# Nanobody mutations against an ArnR1-like winged helix protein

The target is an ArnR1-like winged helix-turn-helix domain-containing protein from Methanosarcinaceae.

Target sequence: MIHLGGINIKRRSKTDIAEEILKVAMNGANKTHIVNEANINFNIASRYLEMLNEKELIKHENGFFITTDKGKIFHGIAKELKL

Starting nanobody, numbered sequentially: EVQLVESGGGLVQPGRSLTLSCAASGFLSSFLLVGWYRQAPGKQRELVAAILRSKPSYADSVKGRFTISRDNAKNSIYLQMNSLRPEDTALYYCAAAKRYTYEFDYWGQGTQVTVSS

Backbone model:
């Protein structure tokens, strides 16, 4: 087992990041909350939130993000992508 | 080329059941994702159910009442709608996608479901 200073860094797919953002925003979150909980930087969060909003998986109102019903459906089936 | 054609819509009383069917003219097995949308007058189209491979998921408003299924051998997608309510009144669309992109690329023309006394 390799231990690197108590930090395990995993490579995450585009789908993994999107699914974590949808999870964090289930009850609503601002961007800072998403950045911290999904363990991503501000630029990555902004790109994903824009994409998720464009695809209607998340909605944005006054700096607040909440996962839509479509977003919940896609989050619920995403476990079938554990490959 | 794939076409999706819905059928089974109609006028039903509240509390009754209805089964929608969606016939695919091509190989349904080539689609990773299938789903059902609905659009009520003056409302945005909303996804109500989807299946990724064999795993279904549902919008909160229809959980426990609606069941989506797919039969690749018959090239058909179904939506069983039980305990229908007036708010289920909408044009229902079958949709499908070959890739997981959070969007559907193939759409039917829709079938009308009206729930009214």

All structures and effects on binding are computed, and none has been measured.

## CDR2 and the neighboring loops

L33I+S57E+E103D is predicted to bind better. Binder Ile33 keeps the contact with target Phe74 and adds Ile77. Binder Glu57 gives up the serine's hydrogen bond to the target Ile73 backbone but lies along Ile73, Gly76 and Ile77, while binder Asp103 pairs with target Lys70 instead of Lys55. Binder Arg53 and Ser54 also gain hydrogen bonds to target Glu80. The three mutations carry forward together as the incumbent, the best design so far.

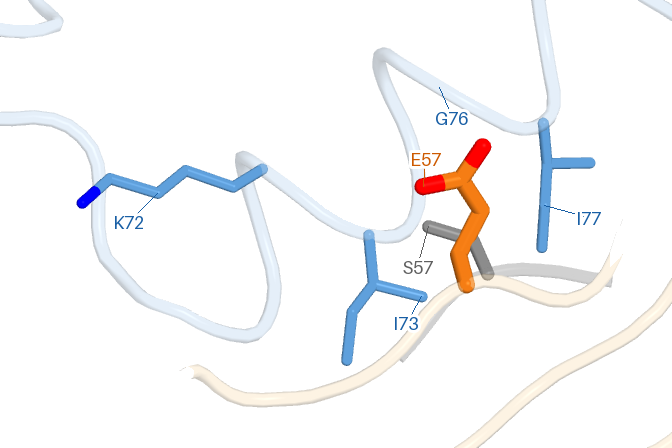
S57E, with the old side chain gray, the new one orange, and target Lys72, Ile73, Gly76 and Ile77 blue. The close-ups each come from a single predicted structure, whose polar contacts are dashed; only those that persist from model to model count as bonds in the text.

The expected effect of K55R+T101W on affinity is detrimental. Binder Trp101 reaches target Lys14, Met51 and Lys55, but its neighbor Tyr102 loses contacts with target Lys55 and Lys70. Binder Arg55 also brings its positive charge near target Lys79. Either cost may outweigh the added packing.

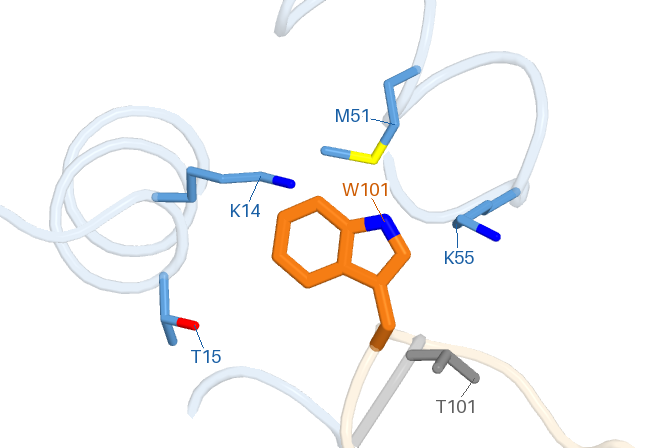
T101W beside target Lys14, Thr15, Met51 and Lys55.

When S54Y+E57F+A59F is modeled, the complex is strongly destabilized. The phenylalanines reach no new target residues, and binder Tyr54 abandons the serine's hydrogen bonds to target Glu80. The salt bridge from binder Asp60 to target Lys72 also breaks, so the added bulk appears to cost polar contacts for little return.

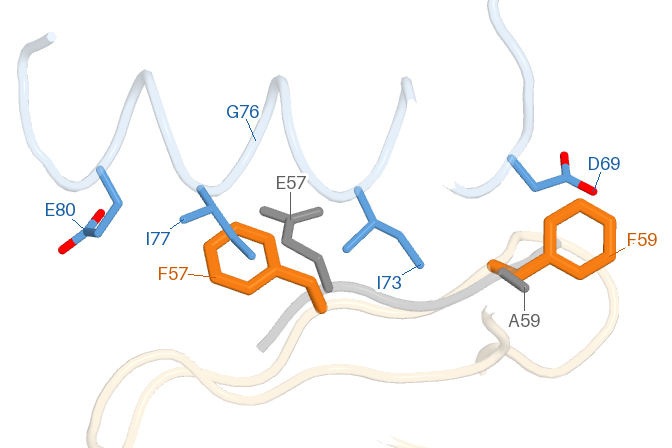
E57F+A59F with target Asp69, Ile73, Gly76, Ile77 and Glu80.

For R53Y+D103E, the prediction is far worse binding, with no reliable placement on the target. In the incumbent, Arg53 forms a salt bridge with target Glu80 and hydrogen-bonds to its backbone, while binder Asp103 pairs with target Lys70. Replacing the arginine is the larger chemical change, although this design cannot separate the two.

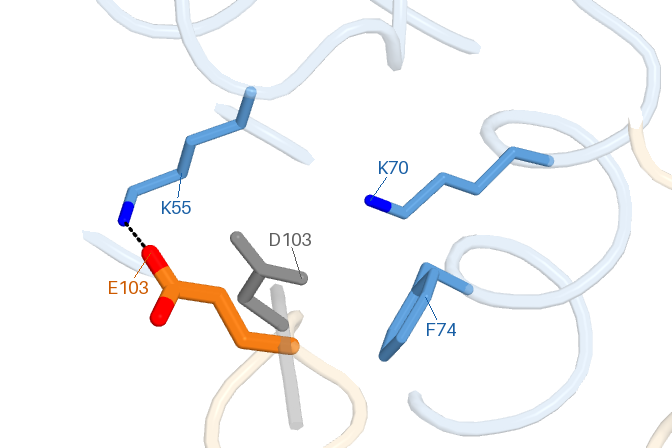
D103E near target Lys55, Lys70 and Phe74.

The computed effect of the reversion E57S on affinity is severely detrimental. Serine retains target Ile73 but loses Gly76 and Ile77, and binder Arg53 and Ser54 lose hydrogen bonds to target Glu80. This isolates the value of binder Glu57, which has no salt bridge and may instead help seat CDR2 along the target helix.

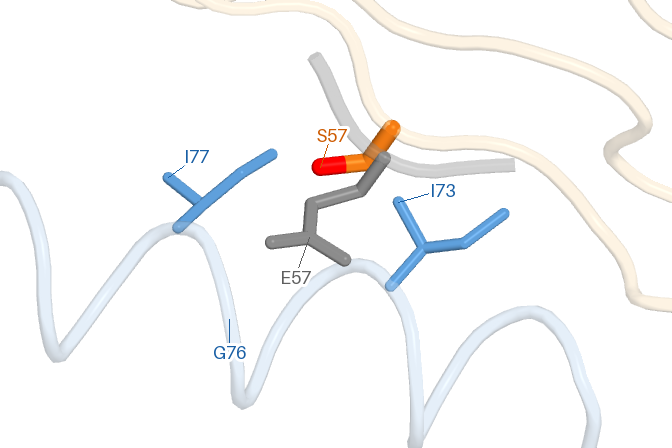
E57S against target Ile73, Gly76 and Ile77.

Modeling R53M+Y58V destabilizes the complex. Binder Met53 loses the arginine's hold on target Glu80 and only grazes Leu81. Binder position 58 makes marginal contact with target Ile73 either way, so the lost arginine is the likelier cause.

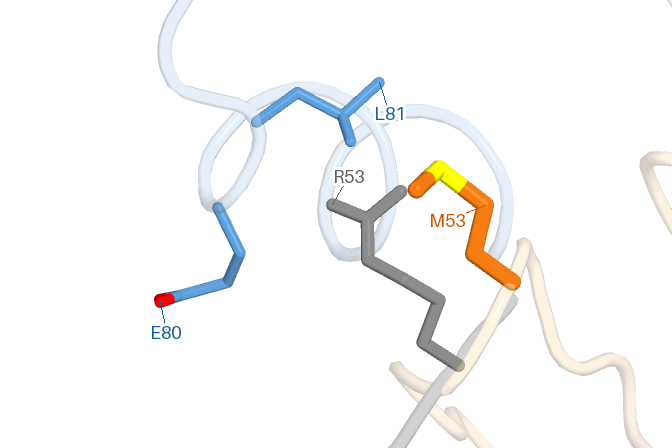
R53M beside target Glu80 and Leu81.

I51D+K55R+E57V is predicted to bind far worse and yields no dependable complex. It puts a charge at binder position 51, previously hydrophobic and scarcely in contact with target Ile77, and removes the glutamate lying along the helix. Both could unsettle CDR2, but the individual contributions are unknown.

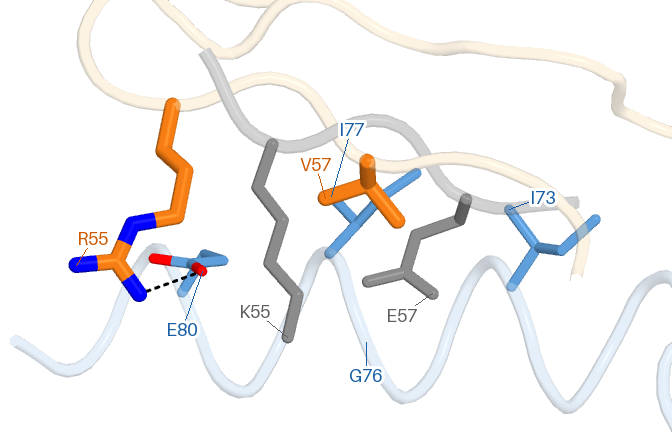
E57V+K55R with target Ile73, Gly76, Ile77 and Glu80.

## The CDR3 aromatics and the start of CDR2

The expected effect of A50P+Y100R on affinity is highly detrimental, and the binding geometry becomes uncertain. Binder Tyr100 rests on target Phe74, Ala78 and Leu81, a nonpolar patch probably ill suited to arginine. Proline at binder position 50 could separately distort the backbone.

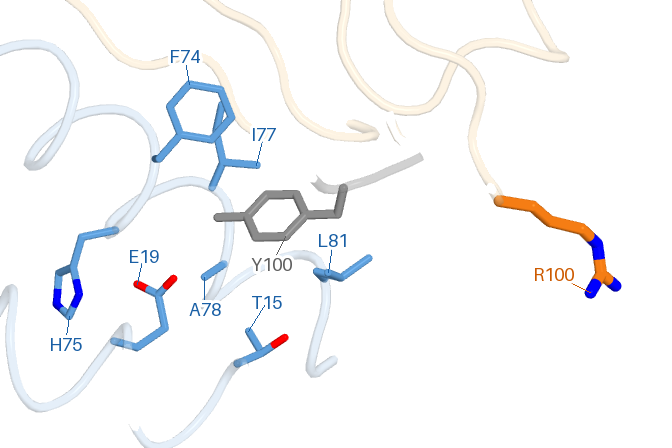
Y100R overlaid on the earlier design's pose, with target Thr15, Glu19, Phe74, His75, Ile77, Ala78 and Leu81.

When R53L is modeled alone, the complex is greatly destabilized and has no well-defined arrangement. A leucine side chain offers neither charge nor hydrogen bonds to target Glu80. Together with the tyrosine and methionine designs, this suggests that binder position 53 needs a long hydrogen-bond donor.

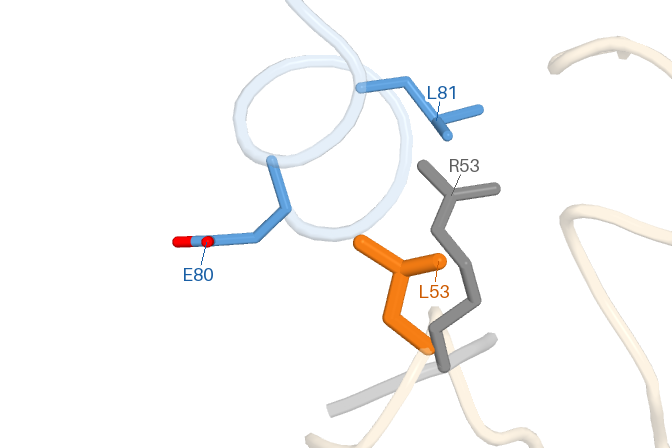
R53L near target Glu80 and Leu81.

For L52Q+Y102R, the prediction is far worse binding, without a trustworthy orientation. Binder Leu52 normally covers target Ile77, Glu80 and Leu81. Binder Tyr102 sits among target Ala18, Met51, Lys55, Leu57 and Phe74 and hydrogen-bonds to Glu19. Both replacements plausibly bring too much polarity to largely hydrophobic sites.

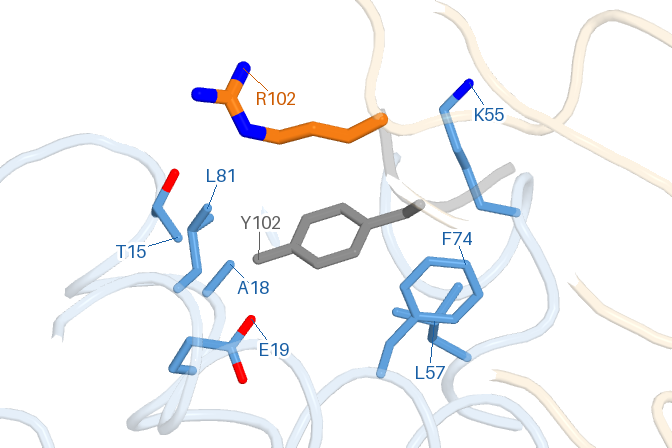
Y102R overlaid on the earlier design's pose, with target Thr15, Ala18, Glu19, Lys55, Leu57, Phe74 and Leu81.

The computed effect of Y100D+Y102I on affinity is severely detrimental, and the binder cannot be placed reliably. The mutations remove two rings that pack against target Phe74, along with their hydroxyl groups. Aspartate is probably costly to bury, and isoleucine cannot reproduce the hydrogen bond to target Glu19.

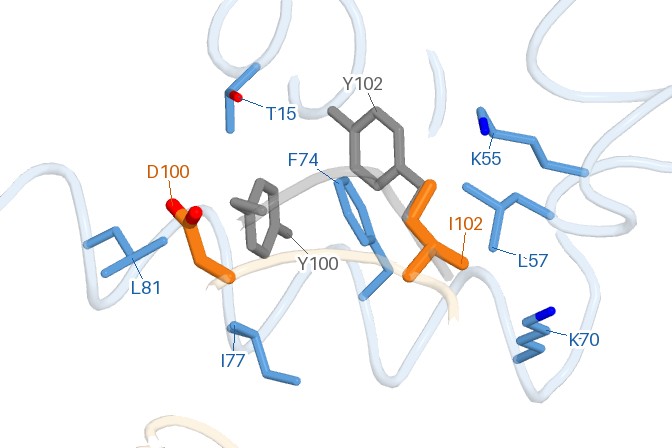
Y100D+Y102I with target Thr15, Lys55, Leu57, Lys70, Phe74, Ile77 and Leu81.

## The loops along the target's C-terminal helix

Modeling P56G stabilizes the complex. Neither residue makes a lasting contact with the target, so the benefit is presumably indirect, perhaps through a more flexible CDR2 backbone. Binder Tyr100 gains a hydrogen bond to target Glu19 and packing against Ile77, and binder Asp60 gains a backbone hydrogen bond to target Asp69, although binder Ser54 loses one to target Glu80. P56G joins the incumbent.

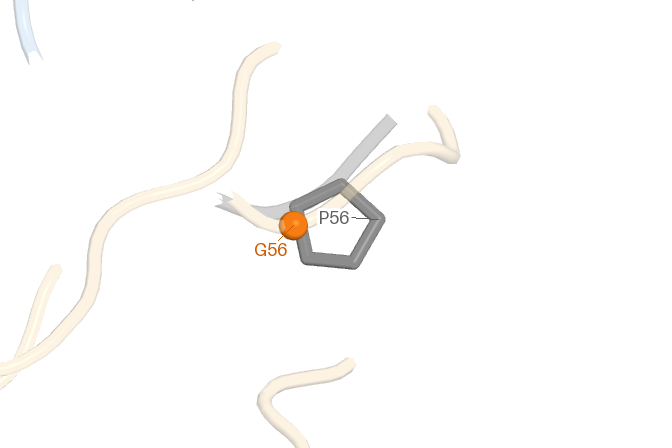
P56G, with no target residue close enough to draw.

L52W+E57H+A59V is predicted to bind worse. Binder His57 adds a hydrogen bond to target Glu80, and binder Val59 reaches target Ile73. However, binder Trp52 loses target Ile77, and binder Arg53 loses packing and hydrogen bonds with target Glu80. The tryptophan may be too bulky and displace its neighbor.

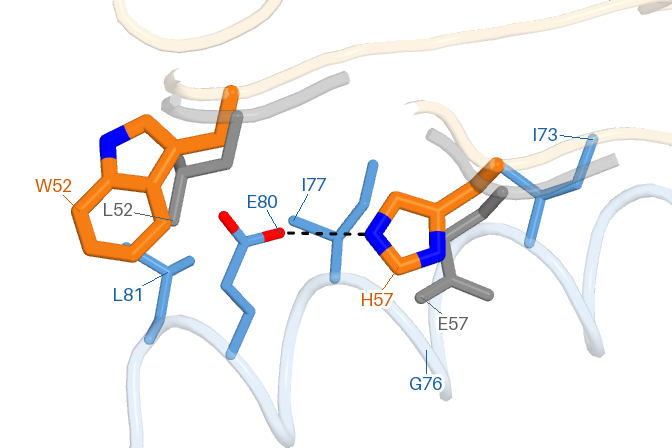
L52W+E57H against target Ile73, Gly76, Ile77, Glu80 and Leu81.

The expected effect of L52V+Y100F on affinity is beneficial. Binder Val52 keeps all of the leucine's partners. Binder Phe100 gives up the tyrosine's hydrogen bonds and its contact with target Thr15, but extends to Leu83, while binder Leu32 picks up target Leu81. Better nonpolar packing seems to outweigh these losses and that of the salt bridge from binder Arg53, which still hydrogen-bonds to the target Glu80 backbone. Both mutations enter the incumbent, their separate effects unresolved.

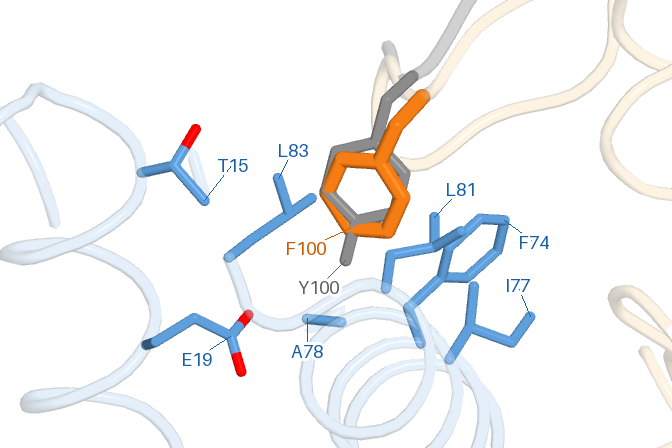
Y100F among target Thr15, Glu19, Phe74, Ile77, Ala78, Leu81 and Leu83.

When A59D is modeled, the complex is strongly destabilized. Binder Ala59 packs against target Asp69, so the mutation sets one carboxylate beside another, with binder Asp60 already nearby. Repulsion likely explains the result, which includes losing the links from binder Asp60 to target Lys72 and from binder Tyr102 to target Glu19.

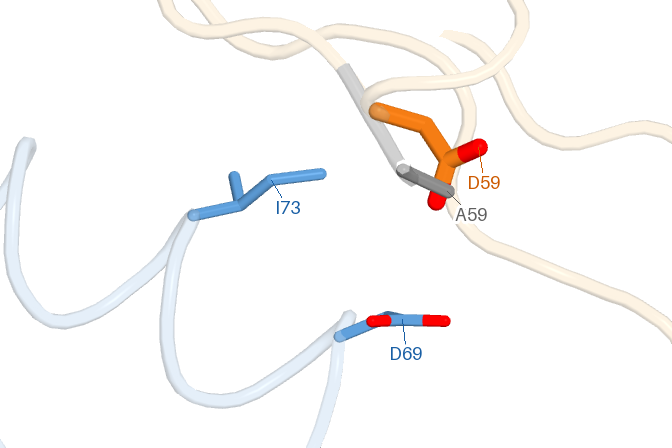
A59D beside target Asp69 and Ile73.

For A50W+F100L+Y102R, the prediction is far worse binding, with no credible docking geometry. The binder loses the rings at positions 100 and 102 and gains a large one where Ala50 just brushes target Ile73 and Ile77. Lost aromatic packing and crowding are both plausible causes.

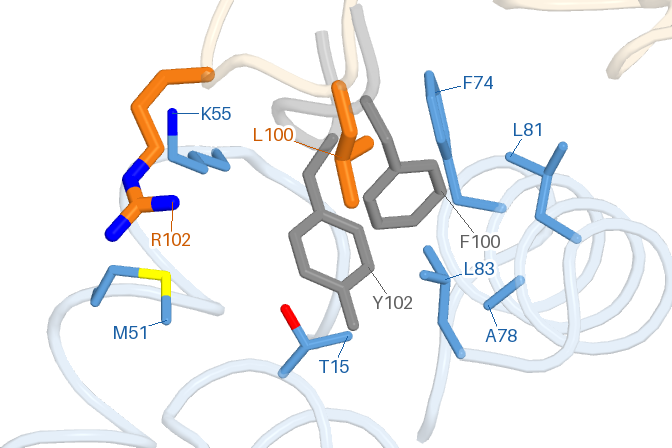
F100L+Y102R overlaid on the earlier design's pose, with target Thr15, Met51, Lys55, Phe74, Ala78, Leu81 and Leu83.

## The whole interface

The best design carries L33I+L52V+P56G+S57E+Y100F+E103D. It is predicted to bind far better than the starting nanobody, with a confidently modeled interface.

Final sequence: EVQLVESGGGLVQPGRSLTLSCAASGFLSSFLIVGWYRQAPGKQRELVAAIVRSKGEYADSVKGRFTISRDNAKNSIYLQMNSLRPEDTALYYCAAAKRFTYDFDYWGQGTQVTVSS

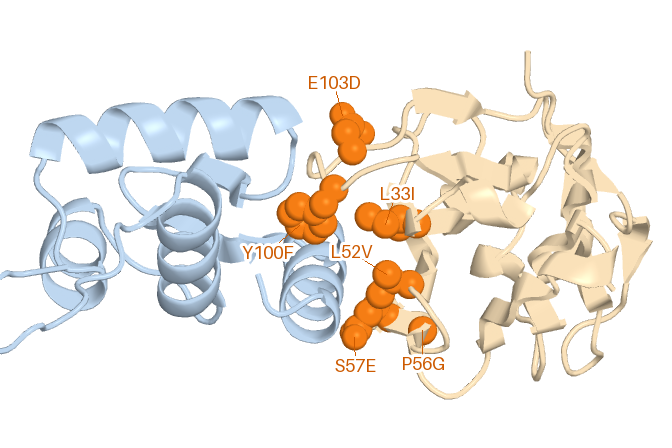
The final complex, with the target pale blue, the binder pale orange and side chains that differ from the start as orange spheres.

The predictions favor a binder that covers the hydrophobic surface formed by target Ile73, Phe74, Ile77 and Leu81. Binder Phe100, Tyr102 and Phe104 surround target Phe74, with the tyrosine also hydrogen-bonding to target Glu19. Aliphatic side chains at binder positions 32, 33, 47 and 52 complete the packing.

Around this core, the favored binder has Arg53 bonding to the target Glu80 backbone, Glu57 lying along the helix, and glycine rather than proline at 56. Its Asp60 and Asp103 pair with target Lys72 and Lys70, respectively.

The clearest predicted liabilities in the binder are leucine at 53, serine at 57 and an acid at 59, each tested alone. Combined mutations also argue, less directly, against nonaromatic residues at 100 and 102 and against adding bulky rings to CDR2.